Designing an antibody against a HIRAN domain-containing protein

The target was a HIRAN domain-containing protein from Bacteroidota, or possibly one domain of it: MNRTHFFKYLFLGLTGLMFFRKSRGNAQDKRCEIRLCSPFVAGFQYYDGFDVRHLLCTDDLLFLKREPANARDCYAIEVFQGEAKLGYLPRDENKVVARMMDQGVKVKARIVDIDQEESYYHKIKMKVFYEI

The starting binder was an antibody Fv: VH: DVQLQESGPSLVKPSQTLSLTCSVTGDSITRGRWSWIRKFPGNRLEYMGYVSEGGSTYYNPSLKSRISITRDTSKNQYYLDLNSVTTEDTATYYCANHRYPYWGQGTLVTVSA VL: DIVLTQSPATLSVTPGNSVSLSCRASQSVRQFLHWYQQKSHESPRLLIKYANELESGIPSRFRGRGRGTRFRLSINSVETEDFGMYFCQQKLHIPSTFGGGTKLEIK

The predicted pose of the binder on its target:
Amino acid sequence: MNRTHFFKYLFLGLTGLMFFRKSRGNAQDKRCEIRLCSPFVAGFQYYDGFDVRHLLCTDDLLFLKREPANARDCYAIEVFQGEAKLGYLPRDENKVVARMMDQGVKVKARIVDIDQEESYYHKIKMKVFYEI
Amino acid sequence: DVQLQESGPSLVKPSQTLSLTCSVTGDSITRGRWSWIRKFPGNRLEYMGYVSEGGSTYYNPSLKSRISITRDTSKNQYYLDLNSVTTEDTATYYCANHRYPYWGQGTLVTVSA
Amino acid sequence: DIVLTQSPATLSVTPGNSVSLSCRASQSVRQFLHWYQQKSHESPRLLIKYANELESGIPSRFRGRGRGTRFRLSINSVETEDFGMYFCQQKLHIPSTFGGGTKLEIK
């Protein structure tokens, strides 16, 4: 599906005109964040998360990396802060996001909540989004 | 207790492919990320790339499409291939664990006619 | 790429004295800066991770500090085994990069 061309010509109503009909605003550096999901980072305890847990802050940008060669999940998406691997997008929320990334959409994430009251690991909630 | 050992030819001709093996003992290469790093004459270090626990790779853009990192989990080994080498690729090549950096001893590879 | 500038290039010290090595980044790397030691004919050895966290098994005479663009590695009461090369590495910006090194040598 040629999603980018299709969205450029959608009408108001249900067309999502926000990112195609707002042509003057989106031609400049102004950007709208379109939220895709707000999952917890999966597998935080198994990678570098414990090493960097005290450095994580709300609003930190996270880097997402597709892992299509993952033998257990071809929709896998790794989550990083710098070169520190924090885990994955949850498997039950990653398929649409993975397909968007494979088509060249620049999907980003940021930390929106950190539950530090748990005794044994941190729960990191992120906003997964793209910009218009 | 984790040990890494580089092996491969010490001399490679220009335009050929430089191929190295890293043999890992004391840990499985399916755990964590496993890297190649090189040290040029004059002590400049360059991070080359890694293979991840899931088999995905990362390559330094400075090496463009010349680099390939692969692995054989049954042998607990991972590999570096660097294509189209020039004399500027002469360096000591290290394999290393990415997160808890145990490093191999390093192997000097000279690129010379 | 992020340039890490280490200074001085060479530092001569008498054992028992203390030293401080500098690493300056061309942009902020926050606390994603690591320090390595490499002695002659040996592999690099991690000393300090995340600017100030001492790696397990490293003597407490090593101390890291700094954040952002300016970092220092201190060695209190240098021992003869400490002579060699010291490198900083940043792991926040891709690709990861290393400093040019400081040679610590006997005076």

H: and L: mark the antibody's heavy and light chains, and residues without a prefix belong to the target. Numbering runs sequentially along each chain rather than following an antibody scheme.

The site was rich in acidic residues: Asp48 and Asp51 in a helical stretch, Asp60 on a strand, and Glu67 and Glu83 in loops. Val52 and Leu55 offered a hydrophobic patch, while Lys65 and Lys85 supplied positive charge. All structures and binding effects here were computed rather than measured, and may be mistaken. Each mutant was built on the best design so far, called the reference, and compared with it.

1. L:K91S shortened a CDR-L3 lysine that lay against Glu83 and shared a backbone-to-backbone hydrogen bond with it. The mutant ranked higher and became the reference. Serine kept both contacts, and nearby L:Ser96 now bonded to Glu83 through its side chain instead of its backbone. The smaller residue may have let the loop fit better around the glutamate.

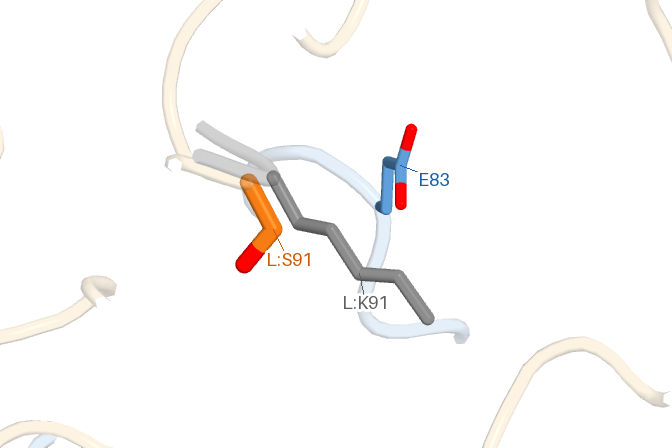
L:K91S beside Glu83, with the old side chain gray, the new one orange and the target blue. Dashes in these pictures mark polar contacts in a single prediction; the text follows the consensus of the predictions, so the two can differ.

2. H:G54W, H:R99K and H:Y100K came together. H:Gly54 had grazed the Glu67 loop, H:Arg99 had formed salt bridges with Asp48 and Asp51, and H:Tyr100 had made no lasting contact. Predicted binding was improved, and all three were carried forward. Tryptophan lay across Glu67, Asn70, Ala71 and Arg72, H:Lys99 kept the Asp51 bridge, and H:Lys100 stayed off the target. L:Ile94 also settled against Gly82 and Glu83. The added packing may have helped, but no substitution could be credited alone.

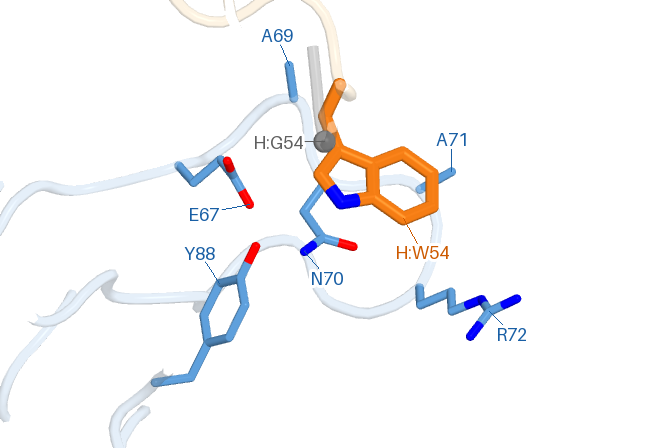
H:G54W with Glu67, Asn70, Ala71 and Arg72.

3. H:W54Y put a smaller aromatic ring in place of the tryptophan covering the Glu67 loop. The substitution was predicted to be neutral, so the reference stood. Tyrosine retained Glu67 and Asn70 but gave up Ala71 and Arg72, and H:Lys99 lost its Asp51 bridge. The tryptophan's extra reach apparently mattered little.

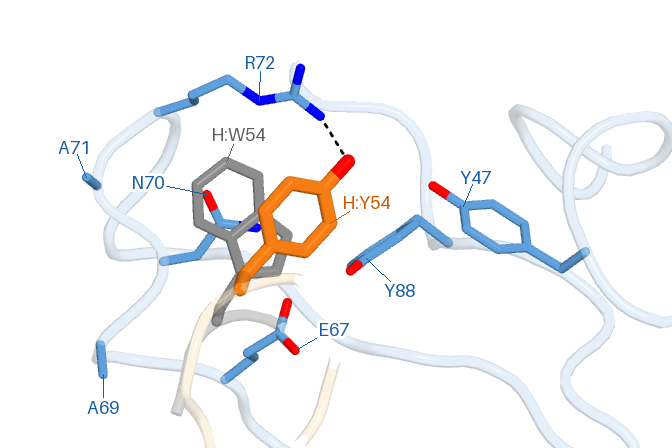
H:W54Y beside the loop from Glu67 to Arg72.

4. L:Y50V, L:S91Y and L:I94F altered the tyrosine resting on Val52 and Leu55, the serine against Glu83, and the isoleucine against Gly82 and Glu83. This mutant ranked far lower. It could not be placed reliably on the target, leaving its contacts unknown. Two new rings may have crowded the Glu83 loop, or valine may have been too short for the hydrophobic patch.

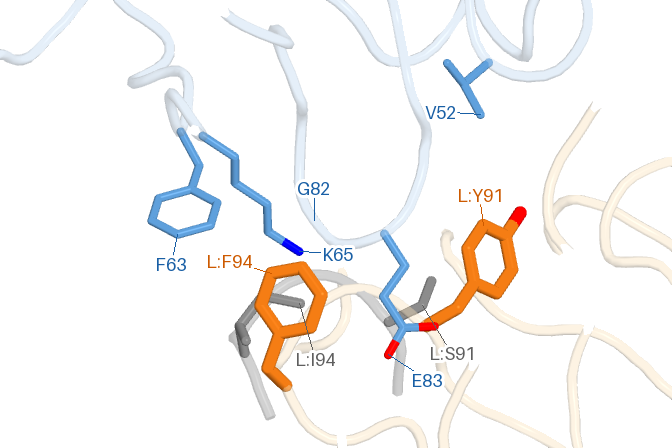
L:S91Y and L:I94F with Phe63, Gly82 and Glu83.

5. H:R33Y was paired with H:S56R. H:Arg33 had made a salt bridge to Asp48 and a hydrogen bond to the Glu83 backbone, whereas H:Ser56 had only brushed Lys65 and Glu67. Predicted binding was much weaker, and no dependable arrangement of the complex emerged. Losing an arginine that linked two parts of the site was a plausible cause, though the new arginine near Lys65 could also have hurt.

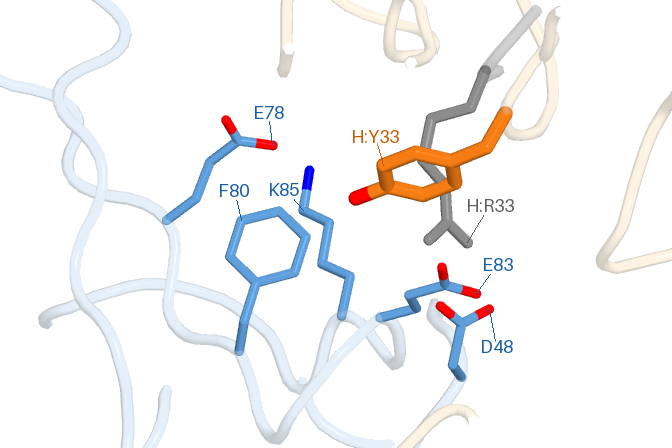
H:R33Y with Asp48, Glu83 and Lys85.

6. L:Y50M and L:L92Q replaced the ring on Val52 and Leu55 and a leucine at the edge of Gln81 and Gly82. The pair was predicted to be strongly deleterious. Methionine still touched the patch, and glutamine gained a hydrogen bond to Gln81. However, H:His98 and L:Ile94 no longer pressed against Glu83, and L:Glu53 lost its bond to His54. The rigid ring may have helped seat the wider interface.

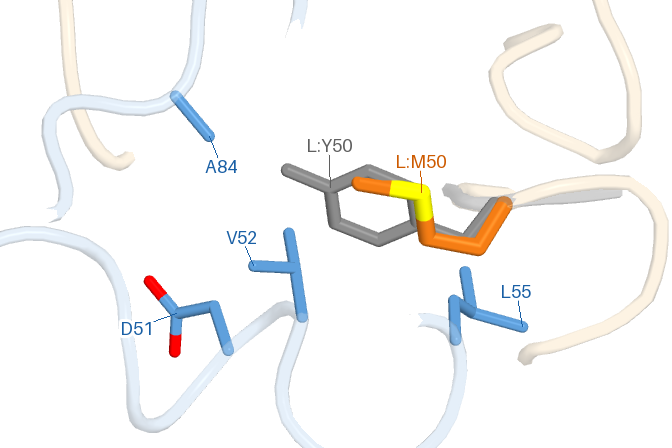
L:Y50M beside Val52 and Leu55.

7. L:E53H and L:L92D changed the hydrogen-bond partner of His54 and the leucine near Gln81 and Gly82. Predicted binding was reduced. Histidine found no stable partner, and aspartate only skimmed Gly82. The H:Lys99 bridge to Asp51 and the L:Arg30 bond to the Leu55 backbone also disappeared. Losing the His54 bond or bringing a carboxylate toward an acidic surface could each have contributed.

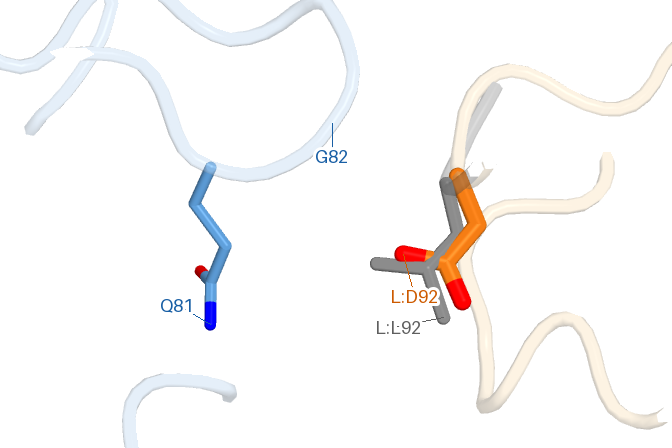
L:L92D beside Gln81 and Gly82.

8. H:S52A, H:W54Y and L:F32D involved a serine close to Glu67, the tryptophan on that same loop, and a phenylalanine against Leu55 and Gln81. The mutant ranked lower. Tyrosine covered the loop and hydrogen-bonded to Arg72, but neither alanine nor aspartate held a contact, and H:Glu53 lost its salt bridge to Lys85. Since H:W54Y alone had been neutral, suspicion fell on the other two, especially the exchange of a hydrophobic ring for a charge.

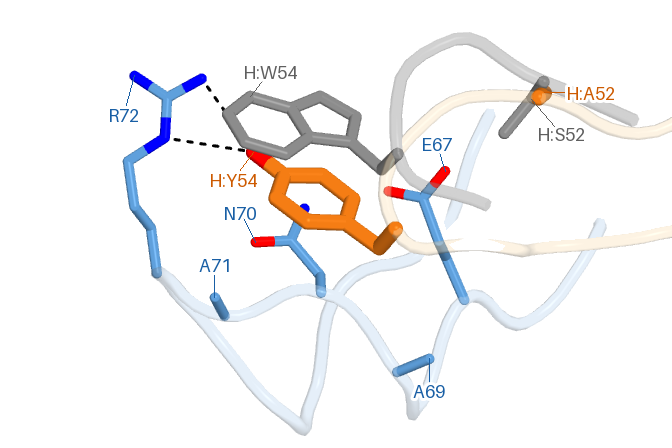
H:W54Y and H:S52A near Glu67 and Arg72, with the old binder overlaid on the new pose.

9. H:E53K and H:H98N replaced the glutamate paired with Lys85 and a histidine that bonded to Asp48 and leaned on Glu83. Predicted binding was greatly reduced. The antibody shifted, leaving the lysine only glancing contact with Glu67 and the asparagine with Asp48. Reversing the charge beside Lys85 probably introduced repulsion, although its effect could not be separated from the loss of histidine.

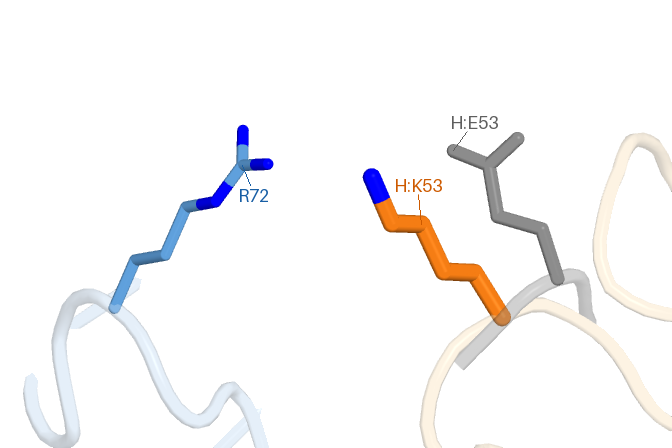
H:E53K and Arg72, with the old binder overlaid on the new pose.

10. H:W54L exchanged the tryptophan on Glu67, Asn70, Ala71 and Arg72 for an aliphatic side chain. Predicted binding was essentially unchanged, and the reference was kept. Leucine made only marginal contact, while H:Ser56 gained a hydrogen bond to Glu67. Either that bond compensated, or broad coverage of this loop was worth little.

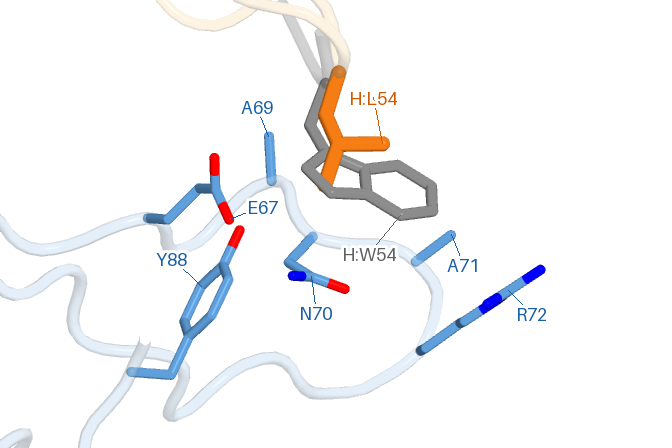
L-shaped or compact side chains aside, H:W54L is shown with Glu67, Asn70 and Tyr88.

11. L:S91N enlarged the serine that sat against Glu83 and bonded to its backbone. The substitution was predicted to be deleterious. Asparagine preserved both contacts, but its neighbors did not keep theirs: L:Ile94 came away from Gly82 and Glu83, and L:Ser96 lost its hydrogen bond to Glu83. As with the original lysine, a side chain larger than serine seemed to disturb the fit of the surrounding loop.

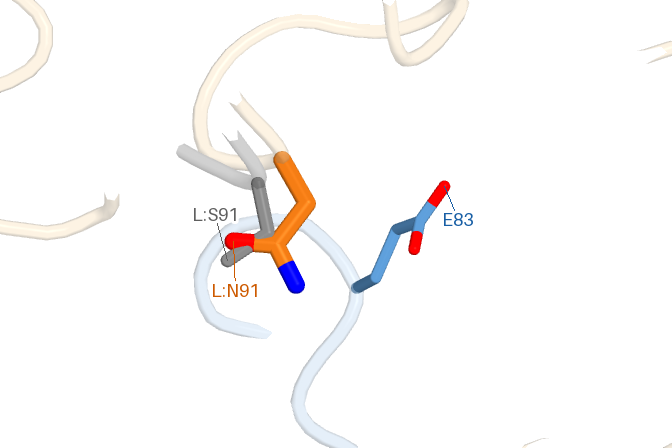
L:S91N beside Glu83.

12. H:W54Q and L:R30K changed the tryptophan on the Glu67 loop and an arginine that bridged to Asp60 and bonded to the Leu55 backbone. Predicted binding was stronger, making this the new reference. Lysine kept both of the arginine's interactions. Glutamine rested on Glu67 alone, and H:Ser56 gained a hydrogen bond to that residue. The same bond had appeared in the neutral leucine mutant, so the contacts did not clearly explain the gain.

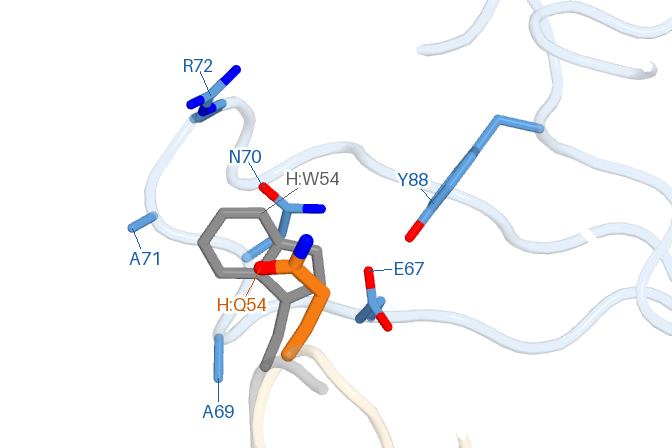
H:W54Q with Glu67, Asn70 and Arg72.

13. H:S56Q, H:K99W and L:S91A replaced the serine bonded to Glu67, the lysine now bridging Asp48 and Asp51, and the serine against Glu83. The combination ranked far lower. Glutamine reached Glu67, Pro68 and Ala69, and tryptophan touched and hydrogen-bonded to Asp48, but the salt bridges were gone. Alanine kept its own contacts, while L:Ile94 and L:Ser96 lost the same ones as with asparagine. The missing charge and a looser CDR-L3 were both likely costs.

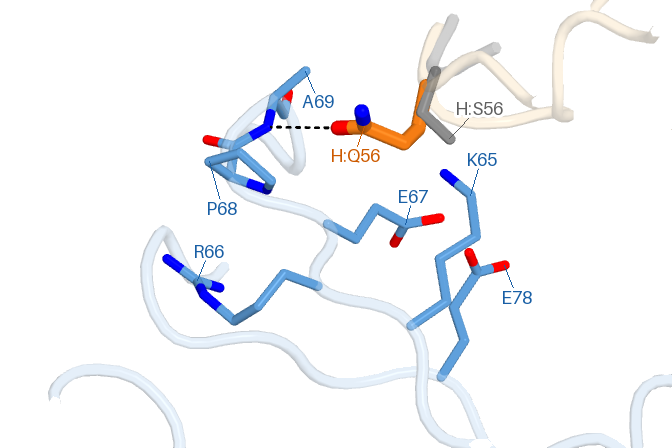
H:S56Q with Glu67, Pro68 and Ala69.

14. H:Y50F, L:I94H and L:S96A altered a tyrosine lightly touching Lys65 and Phe80, the isoleucine on Gly82 and Glu83, and a serine hydrogen-bonded to Glu83. Predicted binding was weaker. Phenylalanine settled on Phe80, and histidine contacted Phe63 and bonded to the Gly82 backbone. Alanine still touched Glu83 but had no hydroxyl to offer it, a loss that may have outweighed the new contacts.

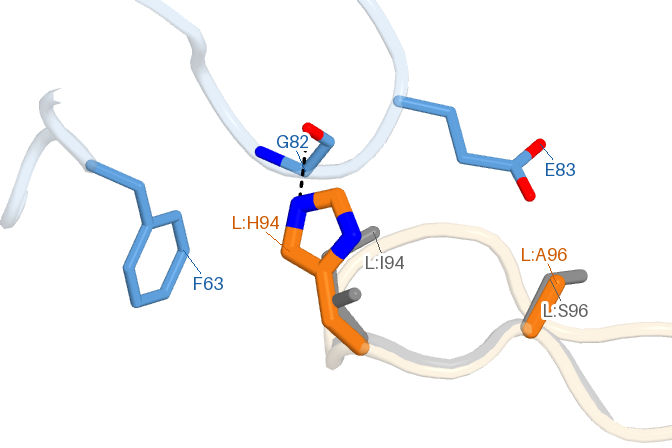
L:I94H and L:S96A near Phe63, Gly82 and Glu83, with the old binder overlaid on the new pose.

15. L:K30W put a bulky, uncharged ring where lysine had engaged Asp60 and the Leu55 backbone. This single substitution was predicted to be highly deleterious. The antibody adopted a different pose, with tryptophan against Phe63 and both polar interactions gone. Arginine and lysine had each made those interactions, suggesting that a long, positive side chain here helped orient the antibody.

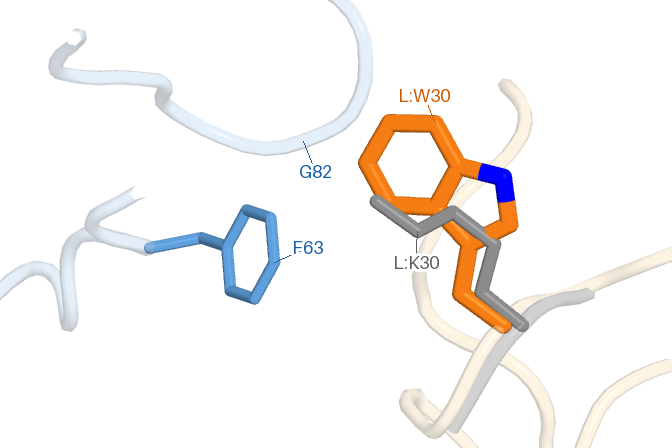
L:K30W near Phe63 and Gly82, with the old binder overlaid on the new pose.

16. L:F32Y added a hydroxyl to the ring lying on Val52, Leu55 and Gln81. The mutant ranked about level with the reference and was not adopted. Tyrosine kept the packing and added a hydrogen bond to Gln81. Such a bond may gain little when it merely replaces bonds to water.

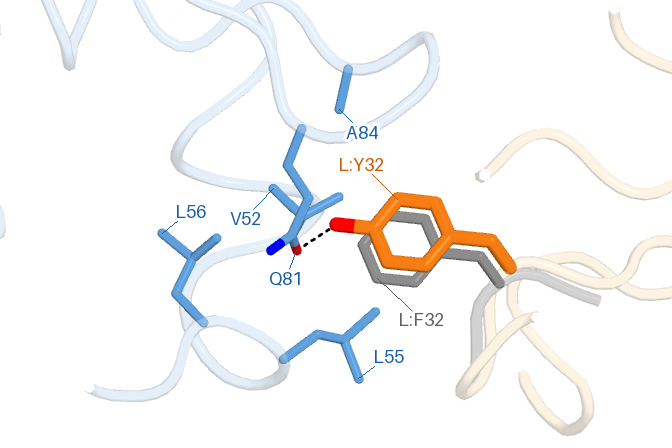
L:F32Y with Val52, Leu55 and Gln81.

The best design overall was mutant 12: VH: DVQLQESGPSLVKPSQTLSLTCSVTGDSITRGRWSWIRKFPGNRLEYMGYVSEQGSTYYNPSLKSRISITRDTSKNQYYLDLNSVTTEDTATYYCANHKKPYWGQGTLVTVSA VL: DIVLTQSPATLSVTPGNSVSLSCRASQSVKQFLHWYQQKSHESPRLLIKYANELESGIPSRFRGRGRGTRFRLSINSVETEDFGMYFCQQSLHIPSTFGGGTKLEIK

It carried H:G54Q, H:R99K, H:Y100K, L:R30K and L:K91S. It ranked far higher than the starting antibody, and its interface was predicted with confidence.

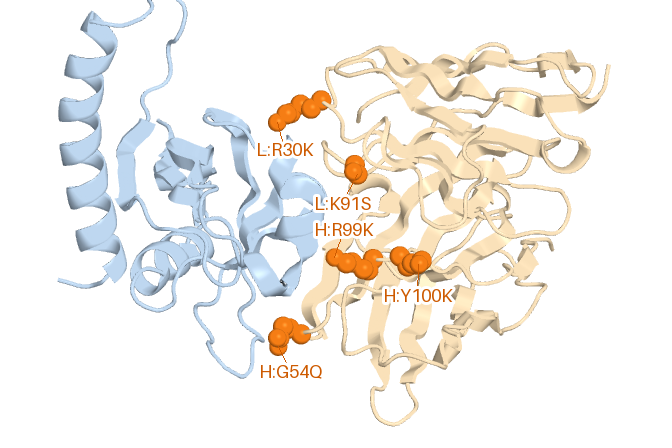
The final complex, with the target pale blue, the binder pale orange and side chains that differ from the start as orange spheres.

The predictions favored charges matched to their local partners: H:Arg33 at Asp48, H:Lys99 at Asp48 and Asp51, L:Lys30 at Asp60, and the acidic H:Glu53 at Lys85. They also favored a close fit around Glu83, built from H:His98, L:Ile94, a small serine at L:91 and the hydroxyl of L:Ser96. The Val52 and Leu55 patch appeared to suit aromatic rings, with tyrosine at L:50 and either phenylalanine or tyrosine at L:32. H:54 was permissive, accepting tryptophan, tyrosine or leucine about equally, and holding glutamine in the best design.

The predictions argued against removing or reversing those charges, stripping the rings from the hydrophobic patch, and enlarging L:Ser91. The evidence was most direct at L:30 and L:91, where substitutions were tested alone, and elsewhere rested on combined changes. New contacts generally did not make up for disturbing the salt bridges or the fit around Glu83.